Antibody Fv mutants against the toxin HicA

The starting design is an antibody Fv that sits with its light chain against strands of HicA, a toxin from Actinomycetes, while both chains reach a basic target loop. All structures and binding outcomes here are computed predictions, not experimental measurements.

Target: MGNEYQKSLKVLFKKLESEQGARIETRRKGWMIYPPDTSRSAVMIHKTPSDRRAWANMLSELRRSGFTV

Starting design: VH: EVQLLESGGGLVQPGGSLRLSCAASGFTFSSFDMSWVRQAPGKGLEWVSSIREDGGKTYYADSVKGRFTISRDNSKNTLYLQMNSLRAEDTAVYYCARTDFGSRSPTFYEVVWGQGTTVTVSS VL: QAVLTQPASLSASPGASASLTCTLRSGIKVSLFSIYWYQQKPGSPPQYLLRYFSDTVKQQGSGVPSRFSGSKDASANAGILLISGLQSEDEADYYCMIEYASRDVFGGGTKLTVL

Computed backbone of the complex, before any changes:
């Protein structure tokens, strides 16, 4: 999960920020992803994934907040 | 009605130990990350340590690593700071602070400070 | 080099505005961080004022008057605390903070004097 997770996050964050208007806040435990539609929930992304399904769960949360991922 | 009340401060010789406590009320203690922040006489604020809502992760300033241990007892709504091998530079008012709602929530909560407890390390 | 730099002191007149800066070290971009602001009066614990990330992502502390507001100056790489309509009770020490490198990092504080 180490280098591949971080590499995948970098690609994802670029897509969210550059293409979809996300604002990305650095936090102690990871990142907050703020959608451009303020009526939708922010998504917390952790520096260390909690289990092997963490990536899929994260994508589901991002989709629920209006992102195309 | 959120309240944080520190205790356990006092006068101690260099090399001594103290345990600080912070009694929490008015909120769901087990849902929040907690921190200790100190302030030496006439100086600014210095972060000391933080602990995750479930106690599963702890963080320390370099100046206290290996000497201080943060812990919590969620059944007693209490935060602790065990301070060992105390030095003169540890002399400060120690504040307990409620910081973030638990690690899975994007919800922002206001930061709440306790009243502080004074630790004096002096020969 | 300090992570956060605040001027040691600032003076302003009653009724005027004060602009308190919190400058991040080169290499740490202010656009990526929430800036937390605290007020401390002599003999008292710090009090939370506000948090500012952006105009749409910010929070005012309970009971904190609206004349306290946050912003950022990206060209100066700084967070800003603006206090308008200064009153004598605003005389205090003001600290900024960010969550950086798994730590809470405070600025050195600014003593605001209301003359």

Binder residues carry H: (heavy) or L: (light), and target residues have no prefix. Numbering is sequential along each chain, not by an antibody scheme. Initially, H:D33, H:D100, L:E99 and L:D104 form salt bridges with the loop R27–R28–K29, while L:L32, L:F33, L:S34 and L:R51 meet strand residues E25 and T26. Each mutant is made from, and compared with, the best so far: the working design.

1. H:D100 in CDR-H3 forms a salt bridge with R27, and L:S34 in CDR-L1 hydrogen-bonds to E25. Does H:D100→Q + L:S34→Y improve affinity? Result: No, predicted affinity drops sharply, and the mutant cannot be placed reliably. Lost charge, crowding by tyrosine, or both may be responsible.

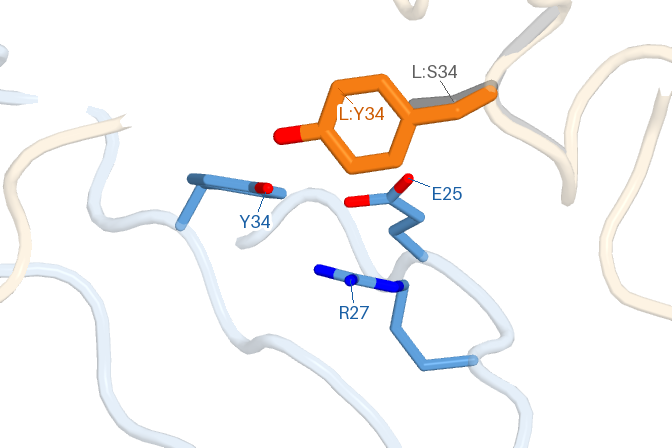
L:S34→Y superposed near E25, R27 and Y34, with the old side chain gray, the new orange and target residues blue. Dashes in these pictures mark polar contacts in a single prediction; some don't hold up in repeat predictions, and the text doesn't count them.

2. H:K57 in CDR-H2 has no steady contact, and H:P106 in CDR-H3 rests against A42. Is H:K57→D + H:P106→R bad news for binding? Result: No, predicted binding rises, and both mutations are kept. H:R106 lies against S41, while H:F101 gains contact with M32, L:Y36 with R27 and L:R51 with Y34. H:D57 has no steady partner here, though its charge may suit the basic loop. Neither mutation can be credited alone.

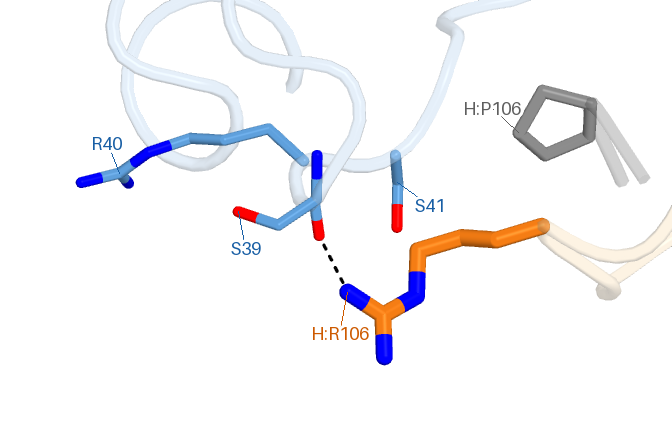
H:P106→R superposed near S39, R40 and S41.

3. L:L32 in CDR-L1 makes a backbone hydrogen bond with T26. Which binds more tightly, L:L32→Y or the working design? Result: The mutant, by a large predicted margin, and it becomes the working design. Tyrosine keeps the backbone pairing, lies against I24 and helix residue E17, and hydrogen-bonds to E17. Its ring and hydroxyl probably outweigh contacts lost elsewhere with R27, M32 and Y34.

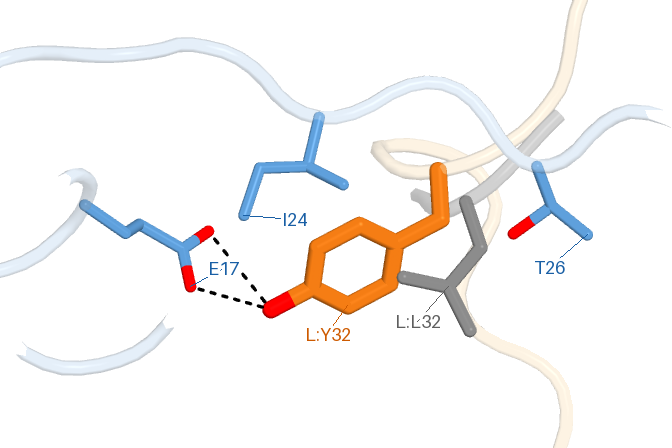
L:L32→Y with E17, I24 and T26.

4. Framework residue L:R51 forms a salt bridge with E25, close to the like-charged R27. How does L:R51→T affect the favorability of binding? Result: It goes down steeply in the prediction. Threonine makes no steady contact, suggesting that pairing with E25 is worth more than relieving repulsion from R27.

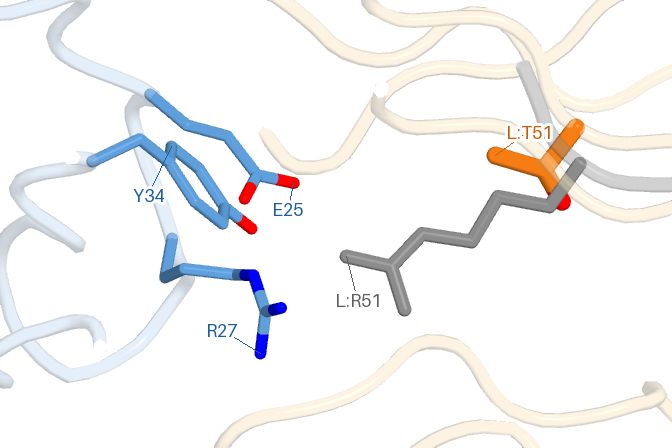
L:R51→T with E25, R27 and Y34.

5. H:R104 in CDR-H3, initially paired with E61, now lacks a steady partner, and L:S102 in CDR-L3 grazes R28 and K47. Should we expect H:R104→S + L:S102→N to improve the binder? Result: No, expect no meaningful change, so neither is kept. H:S104 brushes M44 and L:N102 grazes the same pair as before, so both side chains seem peripheral.

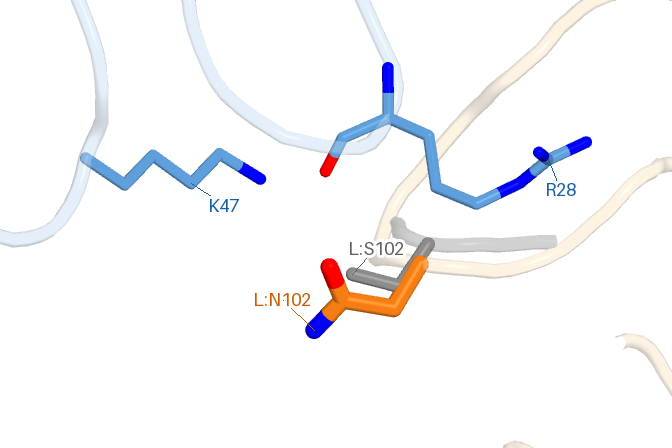
L:S102→N with R28 and K47.

6. L:E99 in CDR-L3 pairs with R27 and hydrogen-bonds to the R28 backbone, while L:S102 skims R28 and K47. Does L:E99→L + L:S102→N raise affinity? Result: No, predicted affinity falls greatly, with no reliable pose. Since L:S102→N is tolerated in mutant 5, the likelier cause is leucine, whose side chain offers neither charge nor hydrogen bonding.

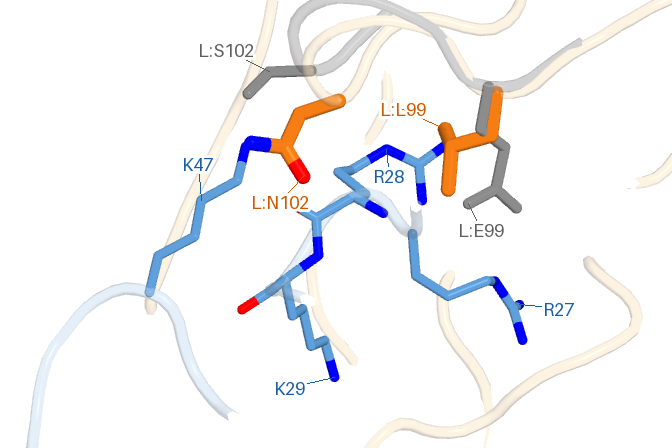
L:E99→L + L:S102→N superposed near R27, R28, K29 and K47.

7. L:Y32 engages E17, I24 and T26, and L:E99 holds R27 and R28. Does L:Y32→L + L:E99→S hurt binding? Result: Yes, predicted binding suffers badly, and the placement is uncertain. Undoing the favorable tyrosine probably contributes, as may removing an acid from beside the basic loop.

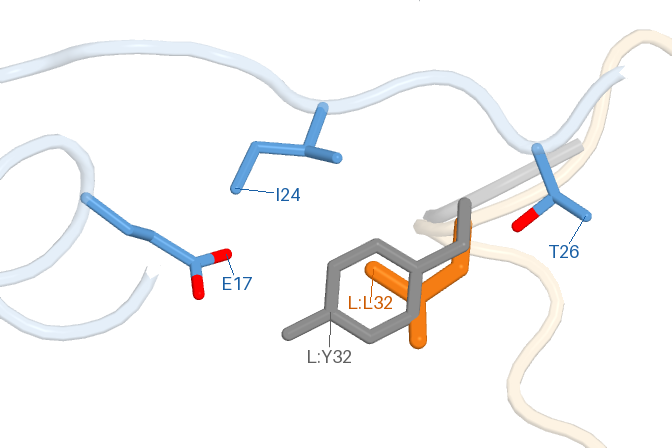
L:Y32→L superposed near E17, I24 and T26.

8. In CDR-H3, H:G102 has no steady contact and H:R106 touches S41. Which binds more tightly, H:G102→S + H:R106→L or the working design? Result: The working design, by a wide computed margin. Neither new residue holds the target steadily. The loop may need glycine's flexibility or arginine's polar reach, but the contacts alone do not explain so large a loss.

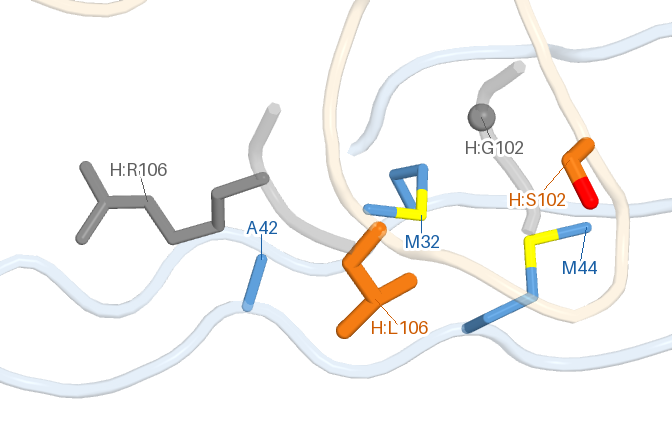
H:G102→S + H:R106→L superposed near M32, A42 and M44.

9. H:R52 in CDR-H2 lies against K29, and L:S31 in CDR-L1 grazes I24. What does H:R52→S + L:S31→T do to the favorability of binding? Result: It goes up in the prediction, and both mutations are carried forward. H:S52 only brushes K29, and L:T31 still just grazes I24. Removing a positive charge beside lysine plausibly helps, though neither change is isolated.

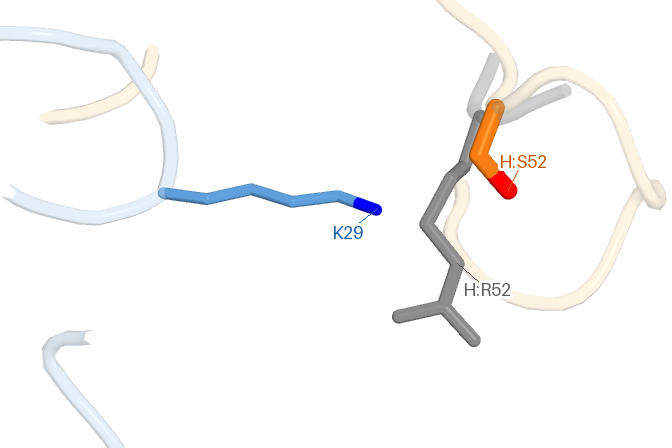
H:R52→S with K29.

10. L:S34 hydrogen-bonds to E25. If we introduce L:S34→E, should the binder improve? Result: No, expect a steep decline, with no dependable pose. Glutamate probably puts a longer, negative side chain against E25, replacing a hydrogen bond with repulsion.

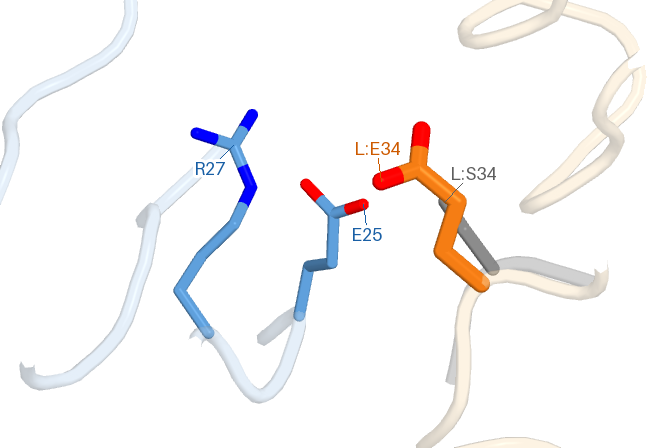
L:S34→E superposed near E25 and R27.

11. L:Y32 contacts E17, I24 and T26, and L:S102 now hydrogen-bonds to the R28 backbone. Does L:Y32→L + L:S102→Y improve affinity? Result: No, predicted affinity drops. Leucine retains only the T26 backbone pairing, while L:Y102 bonds to the R28 backbone and touches K47. Among other shifts, L:F53 loses R23 and I24, and H:D100 regains R27. Losing the ring at L:32 is the likely main cost, given mutant 3.

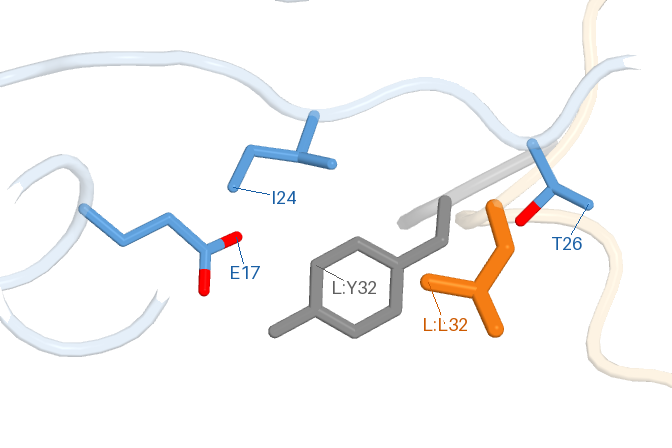
L:Y32→L with E17, I24 and T26.

12. In CDR-L1, L:F33 rests on T26 and L:S34 bonds to E25. Is L:F33→L + L:S34→G bad for binding? Result: Yes, predicted binding suffers. Leucine scarcely reaches T26, and glycine bonds to E25 only through its backbone. Thinner packing or the missing hydroxyl may outweigh the salt bridges that H:D100 and L:E99 regain with R27.

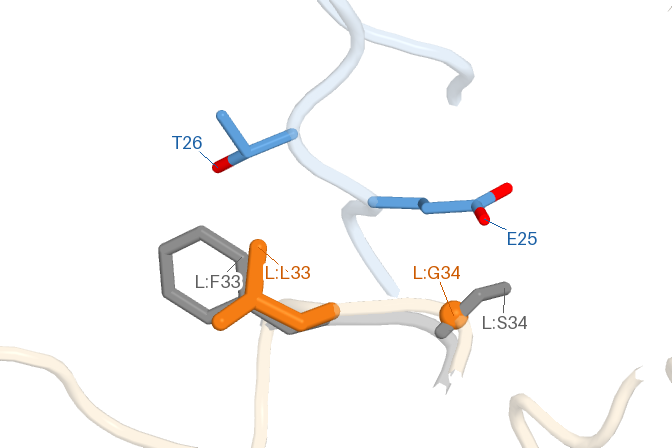
L:F33→L + L:S34→G with E25 and T26.

13. H:S105 in CDR-H3 brushes R27 and M32, while L:Y32 engages E17, I24 and T26. Which binds more tightly, H:S105→W + L:Y32→V or the working design? Result: The working design is predicted to be far tighter. Tryptophan spreads over M32, A42, V43 and M44, but valine keeps only the T26 backbone pairing. The added packing may fail to offset the lost tyrosine, or may itself strain the loop.

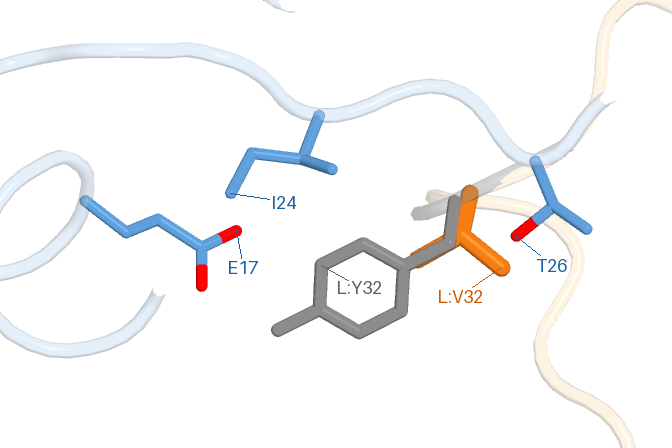
L:Y32→V with E17, I24 and T26.

14. H:D33 in CDR-H1, initially paired with R28 and K29, now has no steady contact, and L:T31 grazes I24. How does H:D33→H + L:T31→A affect the favorability of binding? Result: It falls sharply in the prediction, leaving no trustworthy pose. Direct contacts do not explain this, though aspartate may attract the basic loop from a distance.

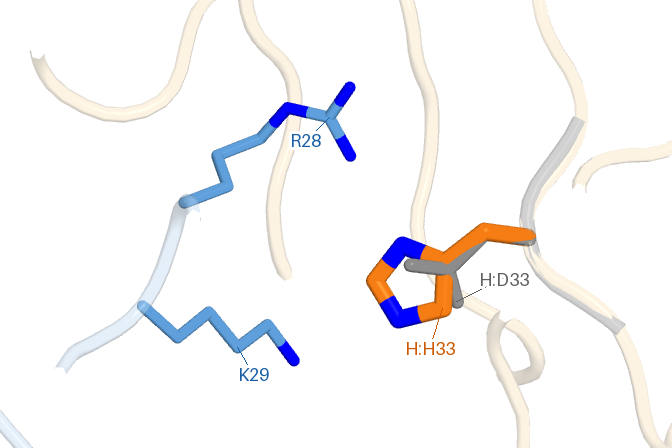
H:D33→H superposed near R28 and K29.

15. H:S52 lightly touches K29. Should we expect H:S52→E to improve the binder? Result: No, expect about the same binding, so serine stays. Glutamate lies against K29 and forms a salt bridge, but the cost of ordering and desolvating the pair may cancel the gain.

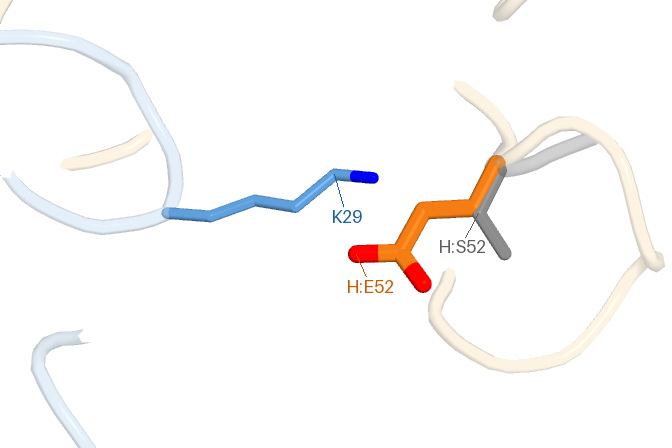
H:S52→E with K29.

16. L:R103 in CDR-L3 has no steady contact. Does L:R103→S improve affinity? Result: No, predicted affinity is steady, and arginine stays. Serine merely skims R28, suggesting that this side chain contributes little.

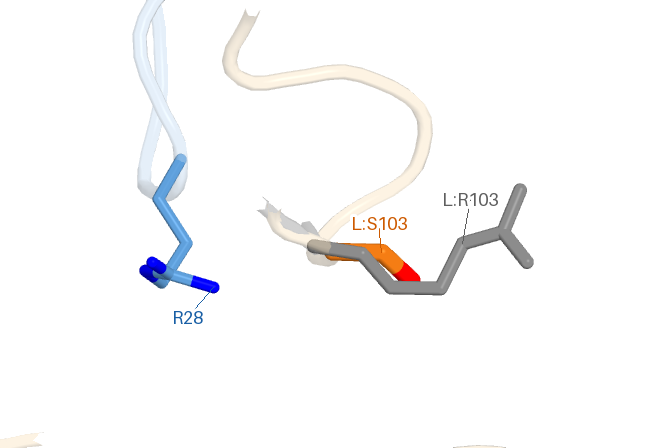
L:R103→S with R28.

The best design overall is mutant 9, carrying H:R52→S + H:K57→D + H:P106→R + L:S31→T + L:L32→Y. It is predicted to bind far better than the start. In its confidently modelled interface, H:D57 forms a salt bridge with K29 and H:R106 hydrogen-bonds to the A42 backbone.

Final design: VH: EVQLLESGGGLVQPGGSLRLSCAASGFTFSSFDMSWVRQAPGKGLEWVSSISEDGGDTYYADSVKGRFTISRDNSKNTLYLQMNSLRAEDTAVYYCARTDFGSRSRTFYEVVWGQGTTVTVSS VL: QAVLTQPASLSASPGASASLTCTLRSGIKVTYFSIYWYQQKPGSPPQYLLRYFSDTVKQQGSGVPSRFSGSKDASANAGILLISGLQSEDEADYYCMIEYASRDVFGGGTKLTVL

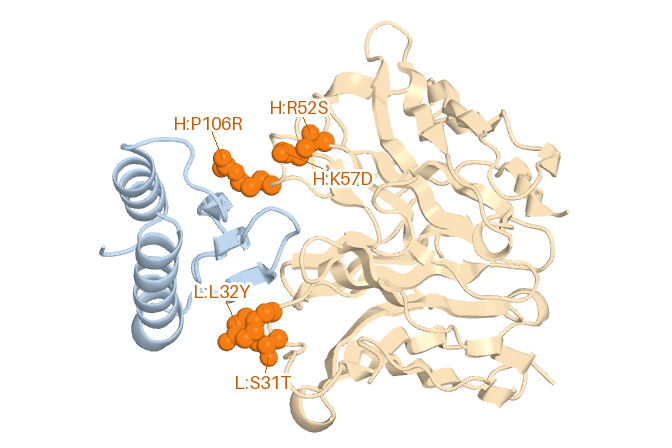
The final complex, with the target pale blue, the binder pale orange and side chains that differ from the start as orange spheres.

Along the target's strands, the predictions favor tyrosine at L:32 to reach E17 and I24, with a small hydrogen-bonding serine at L:34 and arginine at L:51 to meet E25. Aromatic L:F33 and L:F53 supply the surrounding packing. Around R27–R28–K29 they favor an acidic surface, including L:E99, L:D104, H:D57 and probably H:D33 and H:D100, with serine or glutamate at H:52. In CDR-H3 they favor keeping H:G102 and H:R106. These loop preferences rest mostly on contacts and paired mutations, so they are less certain. The predictions argue against acid or bulk at L:34, aliphatic residues at L:32, a short neutral residue at L:51, and removing acids that face the basic loop.